The target is an Lrp/AsnC ligand binding domain-containing protein from Paracoccus, possibly just one domain of it, and the binder is a 94-residue minibinder. Structures and outcomes here are all computed rather than measured, so any statement about binding is a prediction from a modelled interface.

Target sequence: MRPVFVQFHCAPGQTYAVADAIYDREVVSELYSTSGEFDLIAKVYIPEDEDIGRYLNENLFDIEGIVRTLTTMTFKAF

Starting binder: SPRRTRVAFVLDGSNEPHVVFLDADNTVTVDGVTIRFRFDPSNPRRVTVTAAGVDVPATVLDRPEDAPAPRRSGRGARRLIRAIRAWAARRAAQ

This is the structural model for those sequences.
Amino acid sequence: MRPVFVQFHCAPGQTYAVADAIYDREVVSELYSTSGEFDLIAKVYIPEDEDIGRYLNENLFDIEGIVRTLTTMTFKAF
Amino acid sequence: SPRRTRVAFVLDGSNEPHVVFLDADNTVTVDGVTIRFRFDPSNPRRVTVTAAGVDVPATVLDRPEDAPAPRRSGRGARRLIRAIRAWAARRAAQ
């Protein structure tokens, strides 16, 4: 099973609150703060029979303080 | 060394990933039900997940060593209890 990576841009001053809310959803395996254009990156395993967009919208994207996201799918682990 | 507090895994025969936060004794309790994780010391990709007298073999996807000890809603643990019961029901039907 290969993960999906989701980057989050958070409203000013909201990054730690958003990170806490993400963890509380109990669907991410790893979560890091990042430099650059985004504030957080999450590693998420998604059920193979689920629509990825629906899964993320229902589990993560309704969290207050998220401004925008970028989802990166993976194909091969090296 | 910080204790491991989060595990991502898949029950054998399932494609549904789970994430739970573990207490120091490799358990999580939600709604009066205790789920125990027994990791294979010789194979870090294998774990036995036990709840309500049902032992379910599983494959570890991730077990981060430095994960913080966040708040725990129990959402993942409740989903896992349902999955263990479904696993047991499928096995009883075979």

The site on the target runs from a helix bearing Y23, D24 and R25, through the E26–V28 loop, to strand residues S29, E30 and K43. Beside them lies a largely hydrophobic patch of M1, Y45, I46 and P47, bordered by E48. The starting binder covers this patch with A8, P17 and L61, lays V19 and F21 against the E26 region, and hydrogen-bonds to target D24 and E26 through residues 73–76. It serves as the first incumbent, the running best on which each mutant is built.

## Mutant 1: positions 6 and 72

Changing the binder's R to Y at both positions 6 and 72 gives a mutant that ranks lower, with no reliable pose. In the incumbent, strand residue R6 rests on target Y23 and S29 and hydrogen-bonds to the S29 backbone, while loop residue R72 only grazes target D24. Rigid, neutral rings may suit this acidic surface less well than arginine.

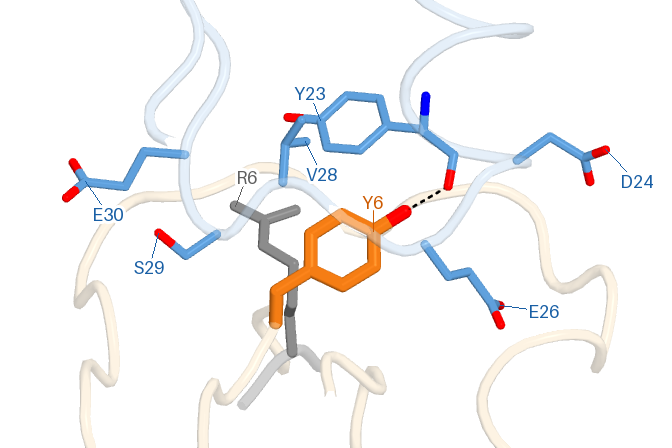
R to Y at position 6 near target Y23, S29 and E30, with the old side chain gray, the new one orange and target residues blue. The close-ups each come from a single predicted structure, whose polar contacts are dashed; the text counts only contacts that most of the models share.

## Mutant 2: positions 15 and 79

With N to R at position 15 and R to M at position 79, predicted affinity falls sharply. Loop residue N15 sits at the fringe of target M1, P47 and E48, and helix residue R79 at the fringe of target E26 and V27. The mutant cannot be placed confidently, and such faint contacts do not explain why.

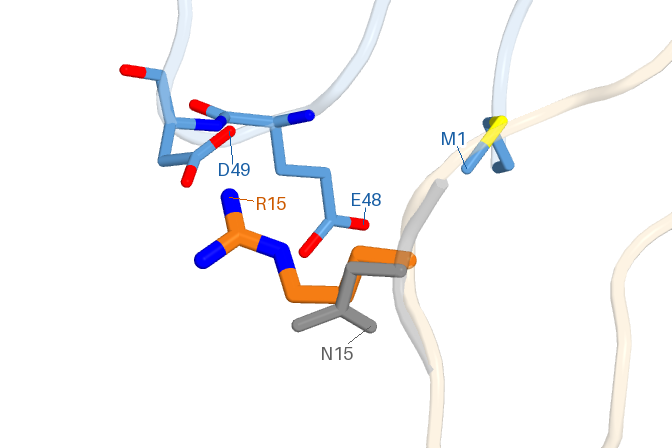
N to R at position 15, laid onto the earlier design's pose, near target M1, E48 and D49.

## Mutant 3: positions 15 and 38

N to G at position 15 comes with R to E at position 38, and the modelled interface improves. Where N15 only brushed the target, G15 forms a backbone-to-backbone hydrogen bond with target E48, perhaps because glycine lets the loop bend closer. Strand position 38 makes no lasting contact either way, though an indirect contribution is possible. Both substitutions are carried forward.

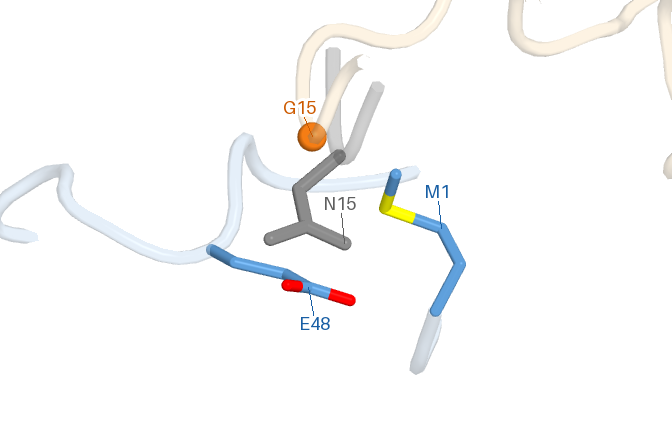
N to G at position 15, beside target M1 and E48.

## Mutant 4: positions 74 and 79

After G to K at position 74 and R to Q at position 79, the binder is less likely to bind, by the model. The incumbent hydrogen-bonds to target E26 through the G74 backbone, and R79 now reaches the E26 backbone. Both bonds disappear, although binder R75 gains one to target N59. Despite its complementary charge, K74 hardly meets E26, which suggests that loop shape matters more here.

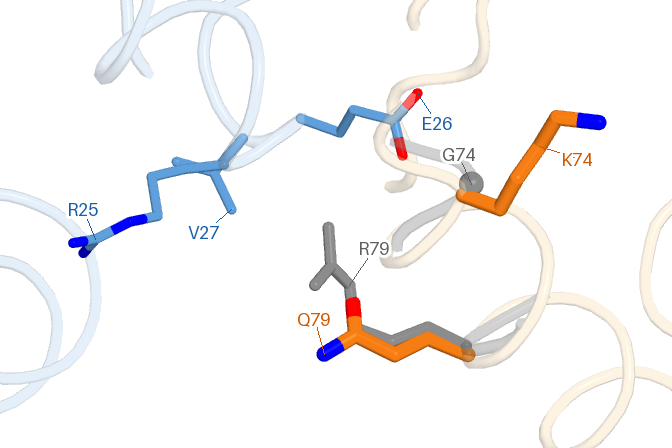
G to K at position 74 and R to Q at position 79, with target R25, E26 and V27.

## Mutant 5: positions 19 and 76

The substitutions V to R at position 19 and G to L at position 76 make the modelled interface deteriorate badly, leaving no trustworthy pose. In the incumbent, strand residue V19 lies against target E26, V27 and V28, and helix residue G76 offers its backbone to E26. Either larger side chain could crowd this target loop.

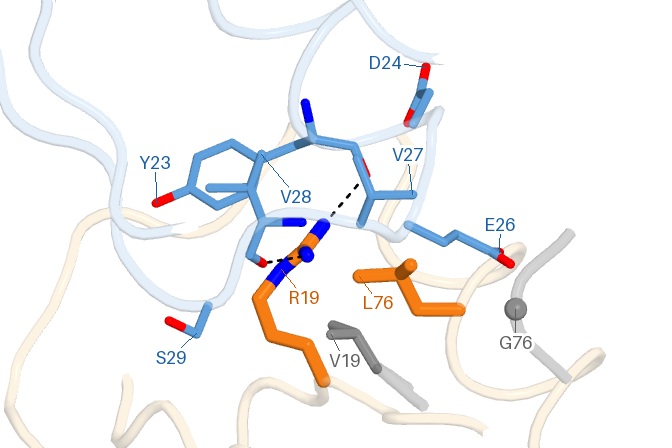
V to R at position 19 and G to L at position 76, along target Y23 to S29.

## Mutant 6: positions 43 and 64

Pairing N to D at position 43 with P to H at position 64 makes predicted affinity rise substantially. Strand residue P64 merely rests against target E30, whereas H64 keeps that contact and adds a hydrogen bond, which proline cannot donate. Elsewhere, the binder's P68 backbone bonds to target Y23 and R71 forms a salt bridge with target D20, while S73 loses its bond to the target D24 backbone. Binder D43, in a loop, stays off the target, so histidine is the likelier cause. This mutant becomes the incumbent.

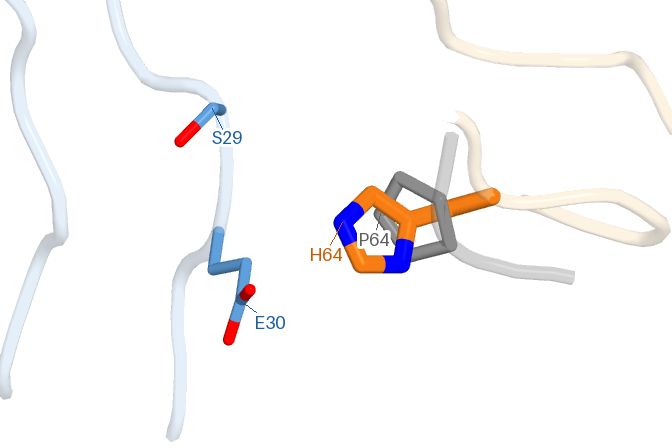
P to H at position 64, next to target S29 and E30.

## Mutant 7: positions 30 and 64

Here V to A at position 30 accompanies H back to P at position 64, and the mutant ranks far lower. Proline gives up target E30 and only skims S29, while binder P68, P70 and R71 lose contacts with target Y23 and D24. The reversal supports a role for H64, although shrinking the binder's V30, a strand residue away from the interface, could also unsettle the fold.

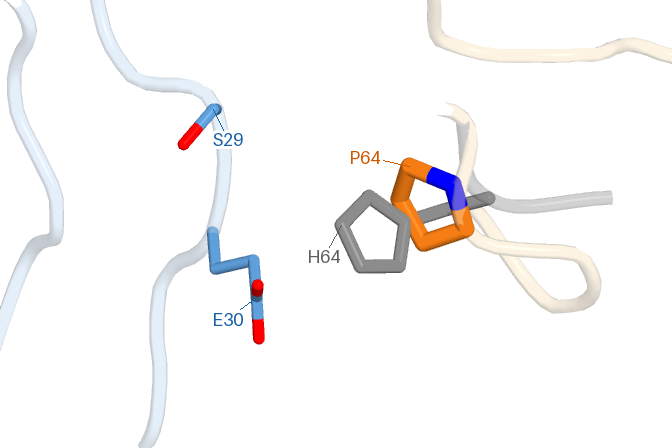
H to P at position 64, with target S29 and E30.

## Mutant 8: positions 8 and 71

Predicted affinity drops steeply with A to R at position 8 and R to K at position 71, and no dependable pose emerges. Strand residue A8 sits against target Y45, where arginine may not fit. Loop residue R71 pairs with target D20 and bonds to D24 through its backbone; lysine preserves the charge but lacks arginine's broad hydrogen-bonding tip. Either substitution could be responsible.

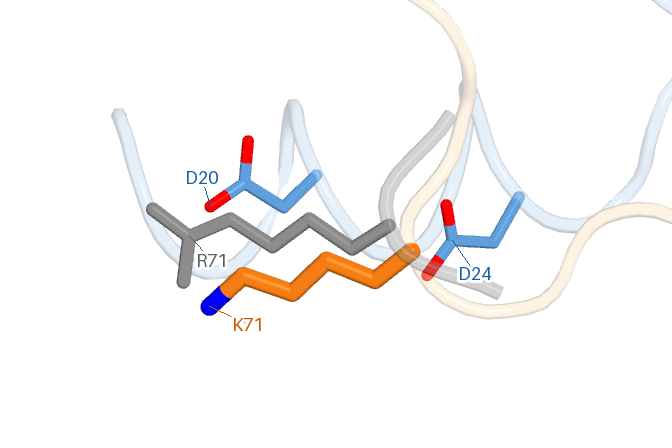
R to K at position 71, laid onto the earlier design's pose, near target D20 and D24.

## Mutant 9: positions 21 and 64

A mutant carrying F to R at position 21 and H to Q at position 64 is much less likely to bind, by the model. The F21 ring lies on target Y23 and E26, but R21 holds no steady contact. Q64 still touches target E30 without hydrogen-bonding to it, so polarity alone seems insufficient. Binder R6 also loses its bonds to target Y23 and S29.

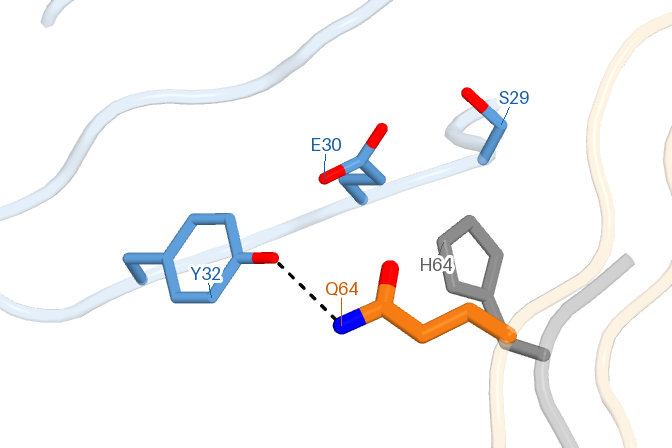
H to Q at position 64, near target S29, E30 and Y32.

## Mutant 10: positions 62 and 70

D to F at position 62, together with P to V at position 70, causes a large deterioration in the modelled interface. Strand residue D62 hydrogen-bonds to target S29 and Y45 and forms a salt bridge with target K43. F62 only leans on S29 and E30, and removing the like charge near E30 apparently does not repay the lost bonds. In the binder's loop, V70 keeps proline's contact with target Y23 but not with D24.

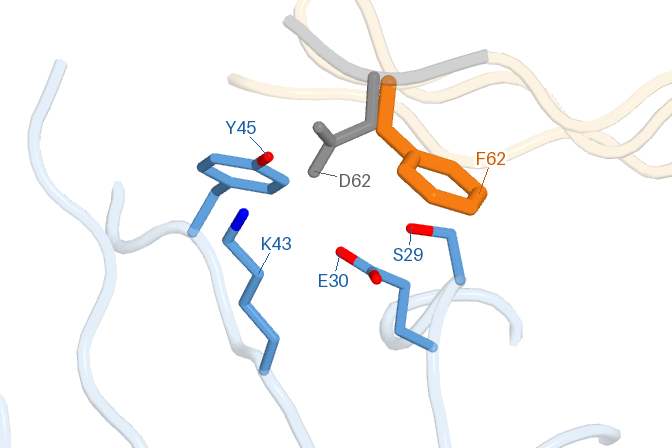
D to F at position 62, among target S29, E30, K43 and Y45.

## Mutant 11: positions 19 and 21

With V to T at position 19 and F to Y at position 21, the design ranks much lower. Each substitution introduces a hydroxyl on the same binder strand. T19 loses target V27 and V28, Y21 loses target Y23, and both retain only target E26. Neither gains a hydrogen bond, so the added polarity probably costs packing for no return.

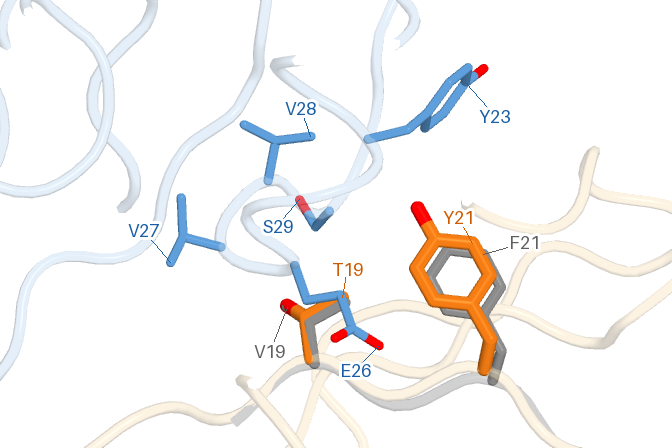
V to T at position 19 and F to Y at position 21, facing target Y23 and E26 to S29.

## Mutant 12: positions 70 and 72

P to R at position 70 and R to Q at position 72 bring a large fall in predicted affinity. R70 gains a salt bridge to target D20 and still touches Y23, but loses D24. Q72 also abandons target D24, which R72 holds through packing and a backbone hydrogen bond. The new charge pair seems a poor trade for the loop's fit around D24.

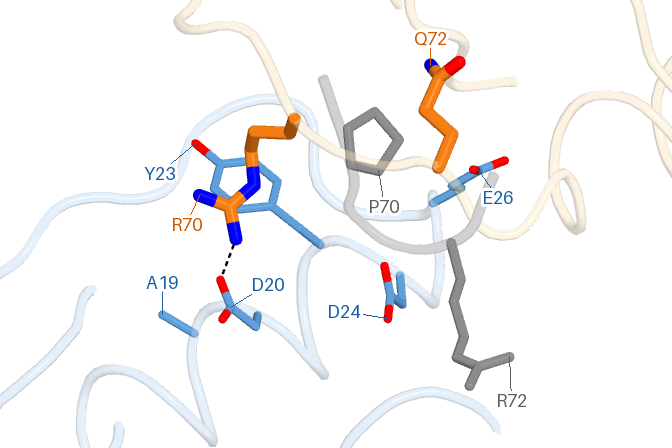
P to R at position 70 and R to Q at position 72, near target D20, Y23, D24 and E26.

## Mutant 13: positions 79 and 83

On changing R to Q at position 79 and A to S at position 83, the binder ranks higher. By now R79 only brushes target E26, V27 and N59, and neither new helix residue makes steady contact. Binder R75 gains a hydrogen bond to the target R25 backbone, but the contacts offer little further explanation. Q79 also appears in mutant 4, which casts suspicion on K74 there, although the background differs. Both substitutions join the incumbent.

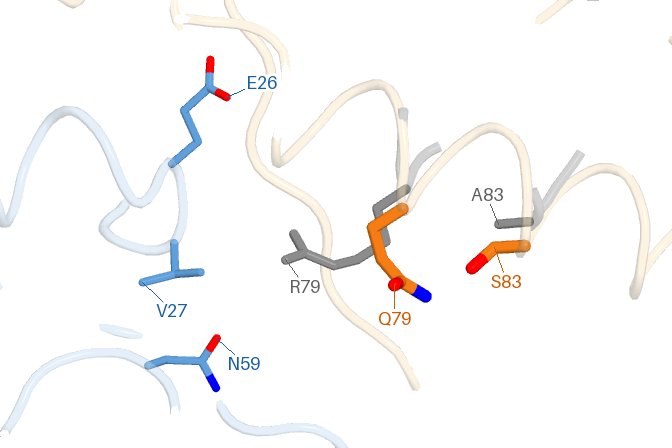
R to Q at position 79 and A to S at position 83, with target E26, V27 and N59.

## Mutant 14: positions 19 and 71

The modelled interface deteriorates greatly under V to R at position 19 and R to H at position 71. R19 actually reaches further than valine, hydrogen-bonding to target Y55 and the backbone of E26 and V27. H71, however, loses arginine's salt bridges to target D20 and D24. Binder A8 also leaves target Y45, and R75 loses contacts with target R25 and E26. The local gains seem to be outweighed by these wider losses.

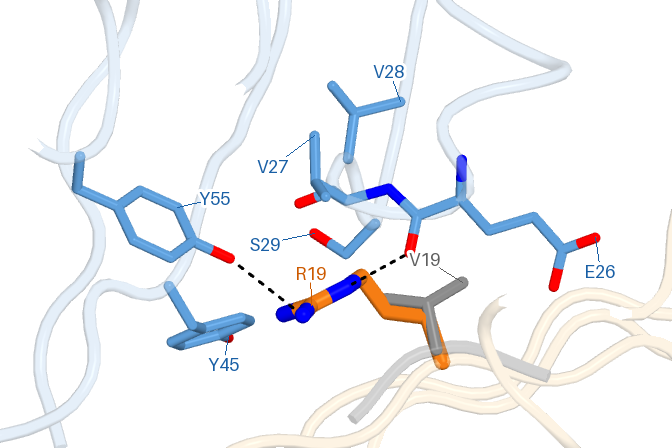
V to R at position 19, near target E26 to S29, Y45 and Y55.

## Mutant 15: positions 67 and 70

A to I at position 67 plus P to Y at position 70 leaves the binder less likely to bind, by the model. Strand residue A67 grazes target Y23, and the larger I67 makes no lasting contact. Y70 retains Y23 but loses target D24, as V70 and R70 do. Neighbouring P68 and R71 lose backbone bonds to the target, suggesting that proline shapes this stretch.

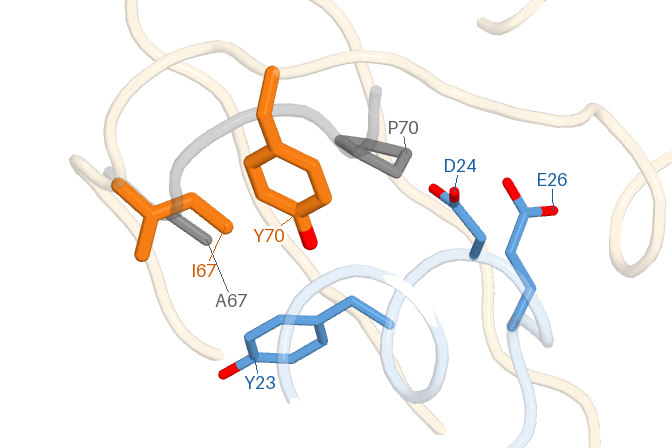
P to Y at position 70 and A to I at position 67, beside target Y23, D24 and E26.

## Mutant 16: positions 15 and 19

Predicted affinity falls when G to D at position 15 is combined with V to I at position 19. D15 forfeits glycine's backbone bond to target E48 and places a negative charge beside that glutamate. I19 extends valine's packing to target V28 and S29, so aspartate looks the likelier culprit, though isoleucine is not tested alone.

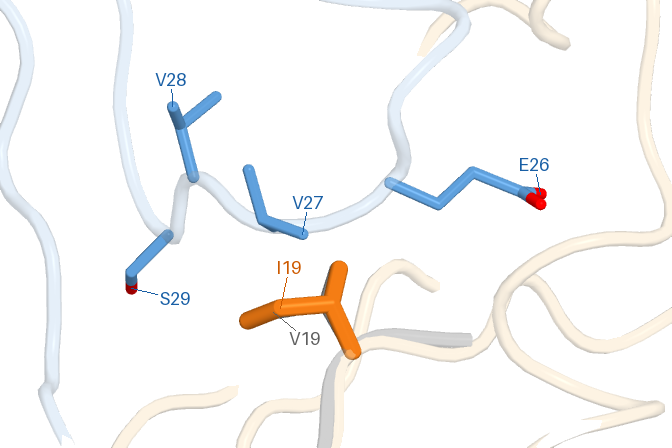
V to I at position 19, against target E26, V27, V28 and S29.

## Mutant 17: positions 16 and 61

E to D at position 16 and L to I at position 61 yield a mutant that ranks far lower. Loop position 16 stays marginal, near target P47. Strand residue L61 spans target M1 and Y45, whereas I61, branching closer to the backbone, reaches only Y45. Binder V10 picks up M1, but R6 loses packing on target Y23 and R75 its bond to the target R25 backbone. These modest shifts only partly explain so large a drop.

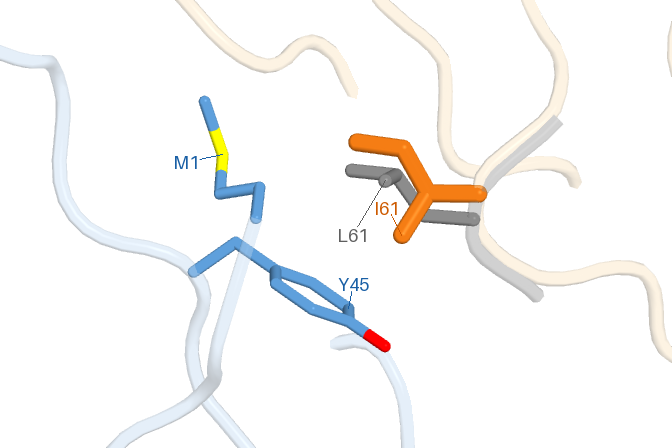
L to I at position 61, with target M1 and Y45.

## The resulting design

The best design overall is mutant 13, which ranks far higher than the start and has a confidently predicted interface. It carries G15, E38, D43, H64, Q79 and S83.

Final binder: SPRRTRVAFVLDGSGEPHVVFLDADNTVTVDGVTIRFEFDPSDPRRVTVTAAGVDVPATVLDRHEDAPAPRRSGRGARQLIRSIRAWAARRAAQ

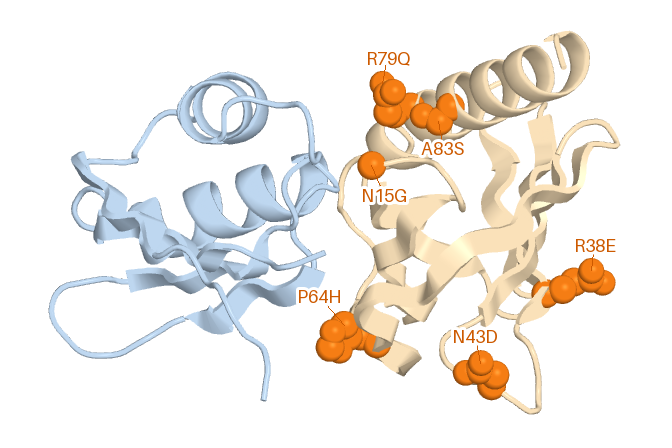
The whole final complex, with the target pale blue, the binder pale orange and side chains that differ from the start as orange spheres.

## What this target wants

Because substitutions come in pairs, preferences at single positions remain inferences. The predictions favor closely fitting nonpolar side chains on the target's hydrophobic surfaces: binder A8, P17 and L61 at the M1 and Y45 patch, V19 at the E26 loop, and F21 on Y23.

At polar sites they favor specific partners: binder D62 for target S29, K43 and Y45, H64 for target E30, R6 for target Y23 and S29, and R71 for target D20 and D24. Backbone bonds appear to matter too, favoring glycine at binder position 15 near target E48, glycines at 74 and 76 near target E26, and P70 with R72 around target D24.

The predictions disfavor bulk at those glycines or at position 8, polar replacements at 19 and 21, and a negative charge beside target E48. Above all, they favor preserving this fit over adding positive charge simply because the target surface is acidic.